Interviewer: The binder, a nanobody, covers a helical surface rich in histidines and acidic residues on a cobalt transporter from Butyrivibrio.

The target sequence is: MSEHEHHHHEHGSIDSPEKLKALLHHMYHHNEEHTEELHAIVHALEDQGSPDLAAKVSQAIDEYTKGNKLLDETLKELP

The starting nanobody is: QVQLVESGGGSVQAGGSLRLSCAASGSTDDIRVVGWFRQAPGKEREGVAALFAFSRLTYYANSVKGRFTVSLDNAKNTVYLQMNSLKPEDTALYYCAAARGILSNLGAASEYDYWGQGTQVTVSA

Co-folded model of the target and the binder:
């Protein structure tokens, strides 16, 4: 499955505006997907009777959401 | 650019049902959350429901849990709000909103990037 392919060694230096934007776009999209997965984890923790742990993950989601918005704003301002 | 158009509002007696529609057009591939908000006269706009477009996770305000259901028809780019067991306190202008990023739950109105014009729901006693 192509989504499991690793690209970590093919990263060259960020040496063009196009590479910078592409990498940031990729990271932003990846972070949004993980943030959505964290919601599923919160529900699983609640279902297992672990509300204190669910609350900690919910706090992490709040922080990821703020960070993701900053990345989105950065992407919109790039040429 | 995303355009949102609500429809399906109207007048109904208490205990009745309505289904609101929110048709989305434009660059919708980046939309991750669709939310419904409402504003009654003299009150602040409040979140009612949210649907995460990819995972289909849903969140509801406590006042509507068990009565309202949000759903998505991807083929039509349309989100629905099914409102059952309506009460006079549900009377409001209902707005569809969309966000590019995942939110903590319903989200605050300020976290949504695109807004429709609203559709009126009136529930008489």
């Amino acid at each position: 499955m192509s989504e499991h392919e690793h690209h970590h060694h093919e990263h060259g230096s960020i040496d063009s505006p196009e590479k910078l934007k592409a990498l940031l776009h990729h990271m932003y999209h990846h972070n949004e997907e993980h943030t959505e997965e964290l919601h599923a984890i919160v529900h699983a923790l609640e279902d297992q009777g672990s509300p204190d742990l669910a609350a900690k993950v919910s706090q992490a989601i709040d922080e990821y959401t703020k960070g993701n918005k900053l990345l989105d704003e950065t992407l919109k301002e790039l040429p | 650019q995303v355009q949102l158009v609500e429809s399906g509002g109207g007048s109904v007696q208490a205990g009745g049902s309505l289904r609101l529609s929110c048709a989305a057009s434009g660059s919708t591939d980046d939309i991750r959350v669709v939310g419904w908000f409402r504003q009654a006269p003299g009150k602040e706009r409040e979140g009612v429901a949210a649907l995460f477009a990819f995972s289909r996770l849903t969140y509801y305000a406590n006042s509507v849990k068990g009565r309202f259901t949000v759903s998505l028809d991807n083929a039509k780019n349309t989100v629905y709000l099914q409102m059952n067991s309506l009460k006079p306190e549900d009377t409001a202008l209902y707005y569809c909103a969309a966000a590019r990023g995942i939110l903590s739950n319903l989200g605050a109105a300020s976290e949504y990037d695109y807004w429709g014009q609203g559709t009126q729901v009136t529930v008489s006693a």

How do they meet?

Designer: All structures and binding effects here are computed predictions rather than measurements. Numbering runs sequentially along each chain, without an antibody scheme. In CDR1, R32 hydrogen-bonds to target H29. In CDR2, F52, S55, L57 and Y59 cover target E36, H39 and H43. CDR3 contributes R100, I102, L103 and S104.

Interviewer: What does the substitution G101L do?

Designer: It is expected to reduce affinity sharply. This CDR3 glycine only grazes target Y28 and E32, yet leucine leaves no reliable binding pose. The loop may need glycine's small size or flexibility.

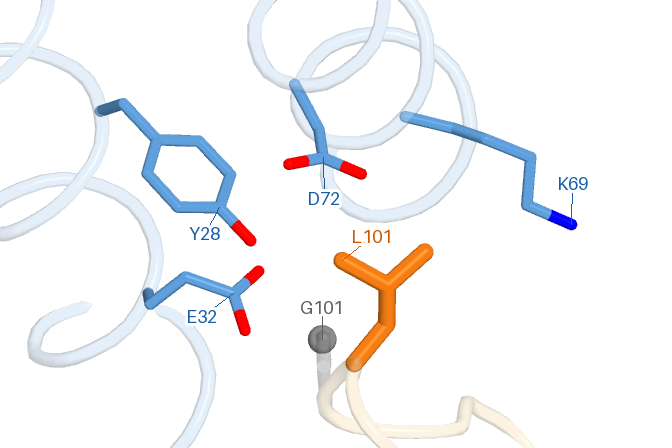
G101L near target Y28, E32, K69 and D72, with the old side chain gray, the new orange and target residues blue. The close-ups each come from a single predicted structure, whose polar contacts are dashed; a bond that most other predictions lack is treated as absent in the text.

Interviewer: And S55N/G101S?

Designer: That pair is also expected to reduce affinity greatly. Binder S55 hydrogen-bonds to target E36 through both backbone and side chain, and the candidate cannot be placed confidently. Either disturbing those bonds or replacing the glycine could be responsible.

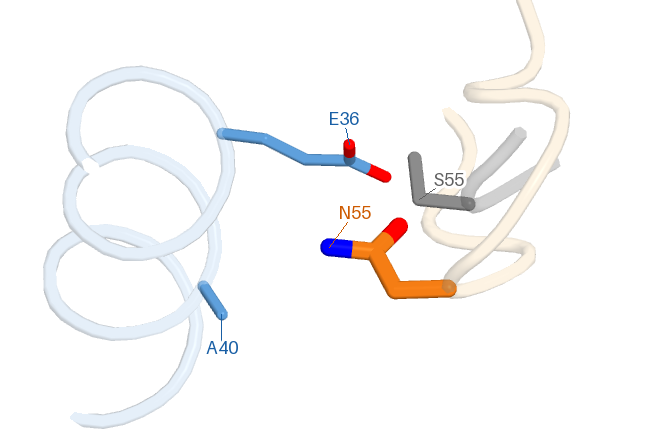
S55N beside target E36 and A40.

Interviewer: What about I102Y/S104T?

Designer: A large reduction in affinity is expected. Binder I102 rests against target T35 and E36, while S104 hydrogen-bonds to target D62. No dependable pose emerges, perhaps because the aromatic ring or threonine's extra methyl crowds the loop.

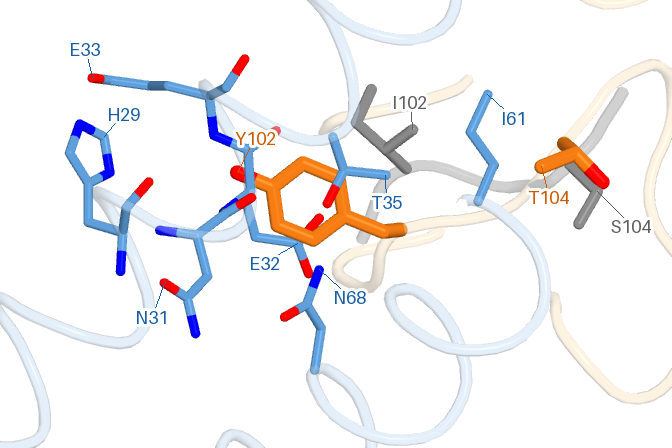
I102Y/S104T overlaid on the parent's pose, near target E32, T35 and I61.

Interviewer: How does F52T/L103Y fare?

Designer: It is expected to reduce affinity steeply. Binder F52 lies against target E36 and H39, and L103 bonds to that histidine through its backbone. Threonine offers less packing surface and tyrosine needs more room, but the candidate's placement is too uncertain to show either effect.

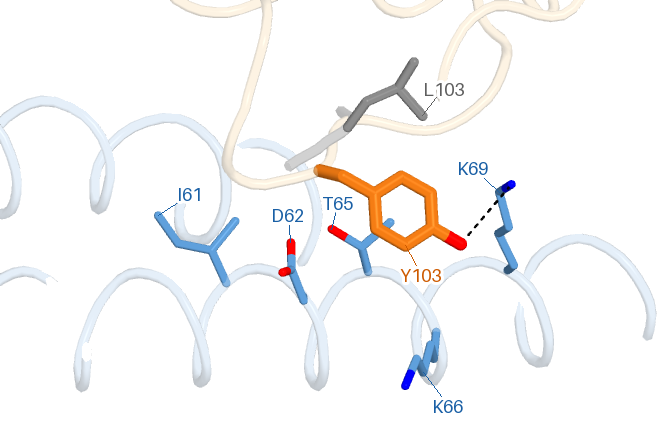
L103Y near target I61, D62, T65 and K69.

Interviewer: And R100S/I102S?

Designer: Affinity is expected to fall substantially. Binder R100 forms a salt bridge with target D72, and I102 supplies nonpolar packing. Serines can reproduce neither the charge nor the bulk, which may be why no convincing complex is predicted.

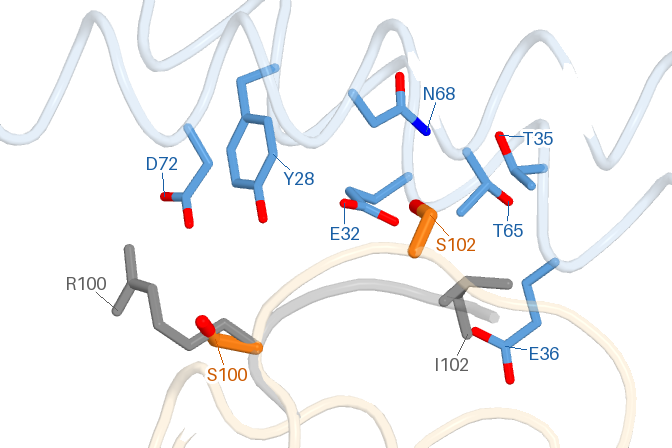
R100S/I102S overlaid on the parent's pose, near target T35, E36 and D72.

Interviewer: What happens with E111N?

Designer: It is expected to reduce affinity severely. In CDR3, E111 only brushes target T65, yet the neutral amide leaves the pose unresolved. That light contact does not explain the result.

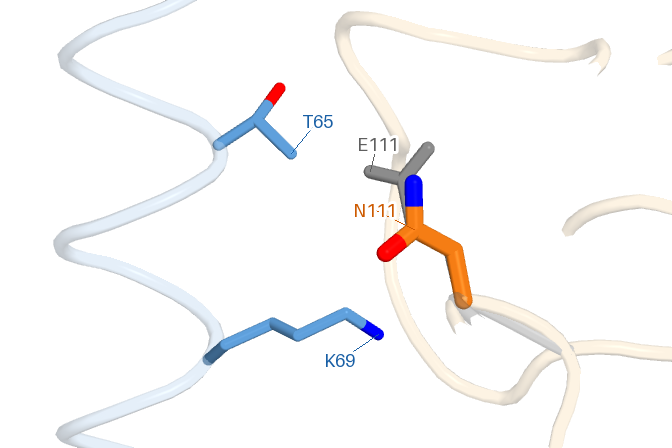
E111N overlaid on the parent's pose, beside target T65 and K69.

Interviewer: What about F54L/S104N?

Designer: This candidate is expected to enhance affinity and becomes the parent. Binder N104 keeps the hydrogen bond to target D62, adds bonds to the side chain and backbone of target S58, and packs against target I61. The longer amide, both donor and acceptor, seems to reach partners that serine misses. In CDR2, position 54 just skims target E36 before and after.

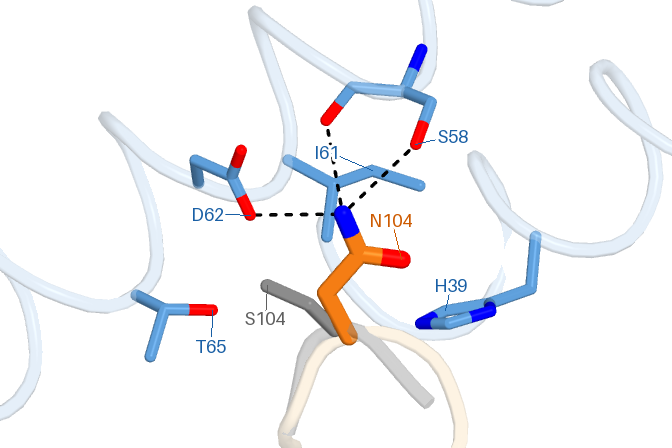
S104N among target S58, I61 and D62.

Interviewer: On that parent, what does I102V/L103I do?

Designer: It is expected to reduce affinity greatly. The parent's I102 backbone bonds to target E32 and T65, and its L103 backbone to target H39. The candidate has no trustworthy pose, suggesting that even similar side chains can unsettle this stretch of backbone.

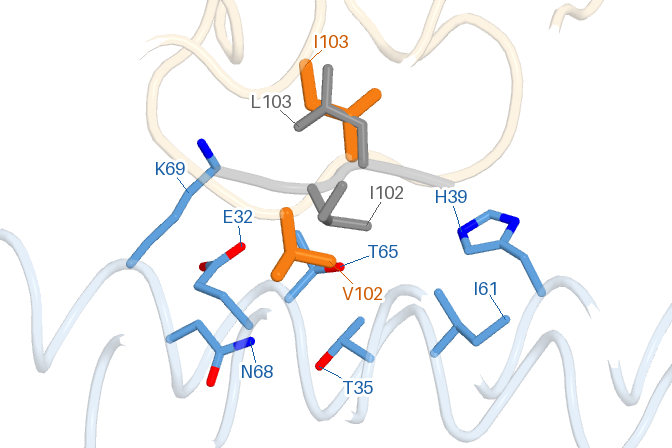
I102V/L103I overlaid on the parent's pose, near target E32, T35, H39 and T65.

Interviewer: And N104S alone?

Designer: A steep drop in affinity is expected. Without the amide that engages target S58, I61 and D62, the binder has no reliable placement. Since L54 remains, this points to N104 as the source of the earlier gain.

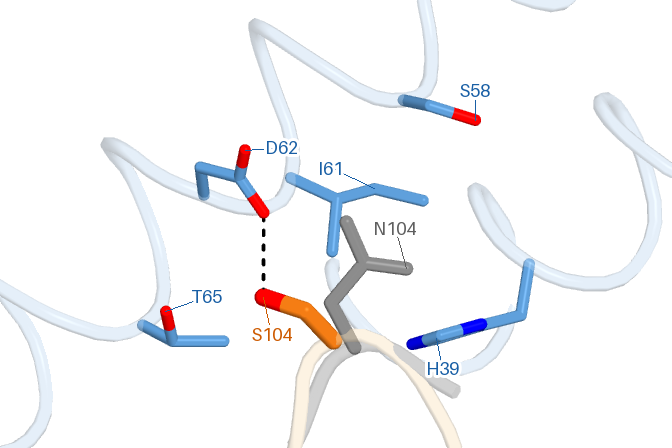
N104S beside target S58, I61 and D62.

Interviewer: How about R100F/N104D?

Designer: Together they are expected to reduce affinity sharply, and the pose is uncertain. Phenylalanine cannot form the salt bridge to target D72. Aspartate resembles asparagine in shape, but lacks its side-chain donor and would bring negative charge beside target D62. Either could hurt.

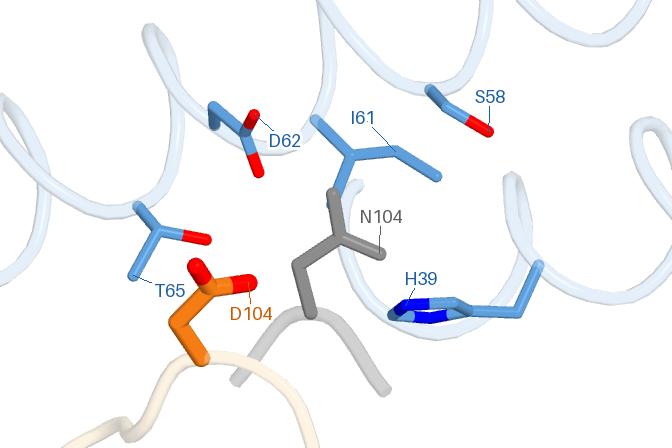
N104D near target S58, I61 and D62.

Interviewer: What comes of L57I/N104S?

Designer: It is expected to reduce affinity by a wide margin. Binder I57 keeps leucine's contact with target H39 and adds target A40. S104 bonds to target D62 and T65 but gives up S58 and I61. Elsewhere, binder R32 and Y59 lose their bonds to target H29 and H43, and F52 its packing against target E36, suggesting a broader shift.

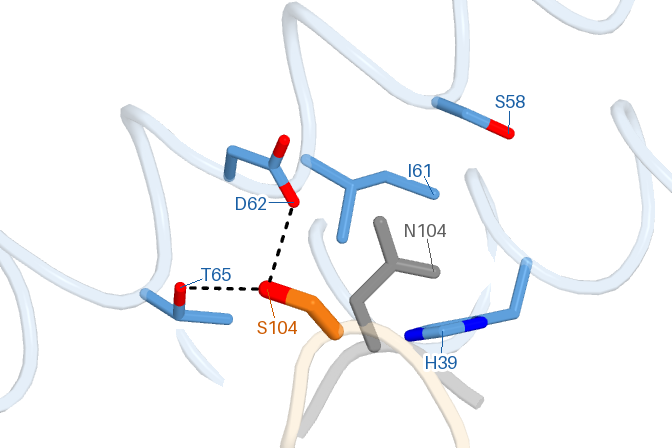
N104S with target S58, D62 and T65.

Interviewer: And R100K?

Designer: A large loss of affinity is expected. The parent's arginine pairs with target D72, and its backbone bonds to target Y28. Lysine keeps the charge but yields no credible pose, so arginine's reach or broad guanidinium group probably matters.

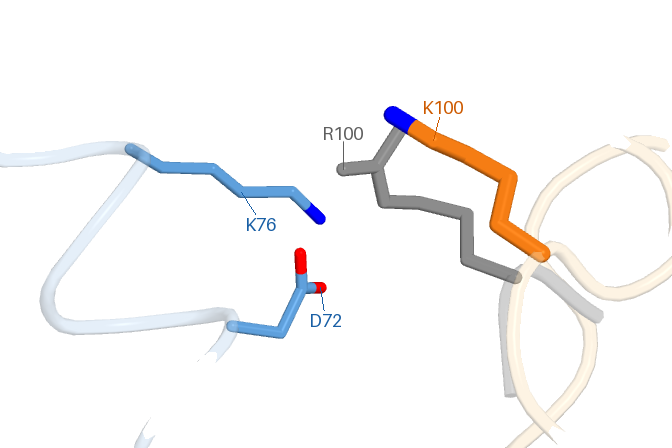
R100K beside target D72 and K76.

Interviewer: What does Y59M/R100Y do?

Designer: It is expected to reduce affinity heavily. Binder Y59 packs against and hydrogen-bonds to target H39 and H43, whereas methionine merely grazes H39. Y100 loses the salt bridge and only brushes target Y28 and E32. Binder N105 gains a backbone bond to target H39, but R32 and I102 lose their bonds to target H29 and T65, respectively.

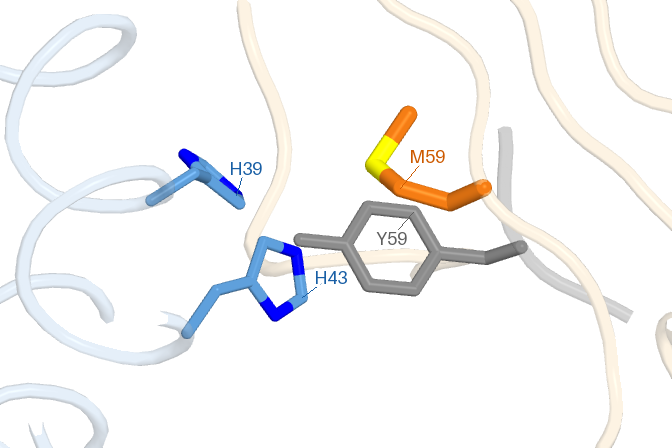
Y59M beside target H39 and H43.

Interviewer: And Y59F/N104D?

Designer: Affinity is expected to be far lower, with no dependable pose. Phenylalanine keeps the ring but lacks the hydroxyl for bonding to the target histidines, while aspartate may repel target D62. Their effects cannot be separated.

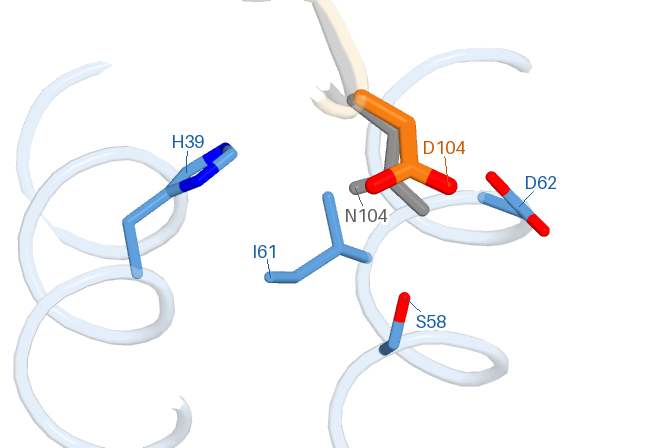
N104D overlaid on the parent's pose, near target S58, I61 and D62.

Interviewer: How does L54H fare?

Designer: It is expected to enhance affinity and is carried into the parent. Histidine, like leucine, makes only glancing contact with target E36. A polar ring may suit that acidic neighbor better, but the contacts do not explain the gain.

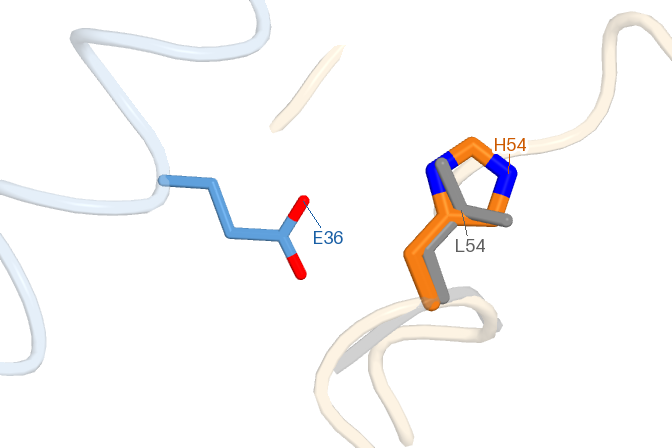
L54H beside target E36.

Interviewer: What about R100E?

Designer: It is expected to reduce affinity, though less drastically than the other losses. Arginine pairs with target D72 while lying near the positive target K76. Glutamate reverses this, bridging to K76 while facing a like charge at D72, apparently a poorer trade.

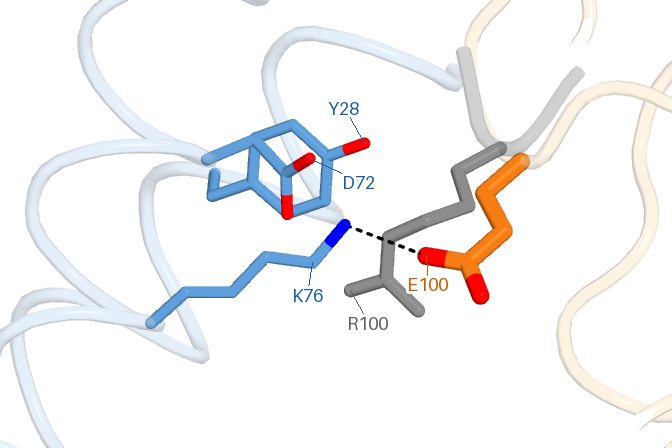
R100E near target Y28, D72 and K76.

Interviewer: And N104S, with H54 present?

Designer: It is expected to reduce affinity strongly. Serine bonds to target D62 and T65 but loses S58 and I61. Binder L57 gains packing against target H43, while I102 loses its backbone bond to target T65. Serine again seems too short to replace the amide.

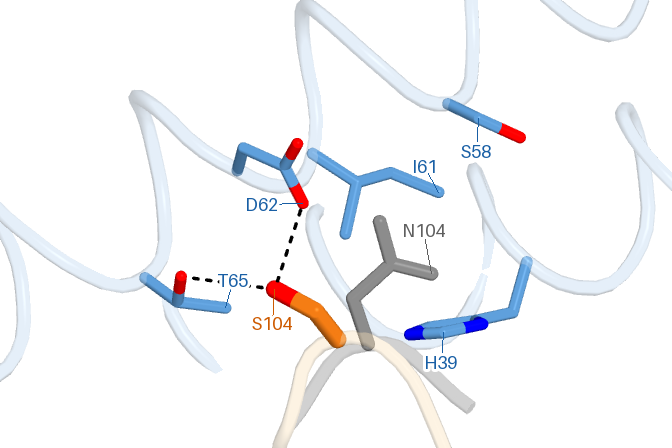
N104S among target S58, I61, D62 and T65.

Interviewer: Which design is best overall?

Designer: The one carrying F54H/S104N relative to the start. It is expected to enhance affinity greatly, with moderate confidence in the modelled interface.

Its sequence is: QVQLVESGGGSVQAGGSLRLSCAASGSTDDIRVVGWFRQAPGKEREGVAALFAHSRLTYYANSVKGRFTVSLDNAKNTVYLQMNSLKPEDTALYYCAAARGILNNLGAASEYDYWGQGTQVTVSA

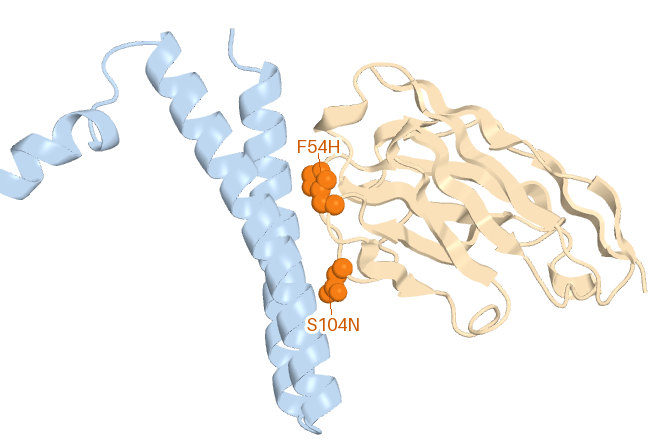
The final complex, with the target pale blue, the binder pale orange and the side chains changed by F54H/S104N as orange spheres.

Interviewer: What does this target want from a binder?

Designer: In CDR3, the predictions favor asparagine at 104 to span target S58, I61 and D62, and arginine at 100 to pair with target D72. They favor keeping G101, I102 and L103, a stretch whose backbone bonds to target E32, H39 and T65. Binder D113 also forms a salt bridge with target K69, and R32 bonds to target H29, although neither is varied.

In CDR2, they favor histidine at 54, with aromatic F52 and Y59 and small, polar S55 over target E36, H39 and H43. The evidence for F52, S55, Y59, I102 and L103 comes only from paired substitutions.

The predictions argue against bulk at 101, serine or probably aspartate at 104, and asparagine in place of E111. They also discourage assuming that a similar side chain, or a position with little contact, is a safe place for change.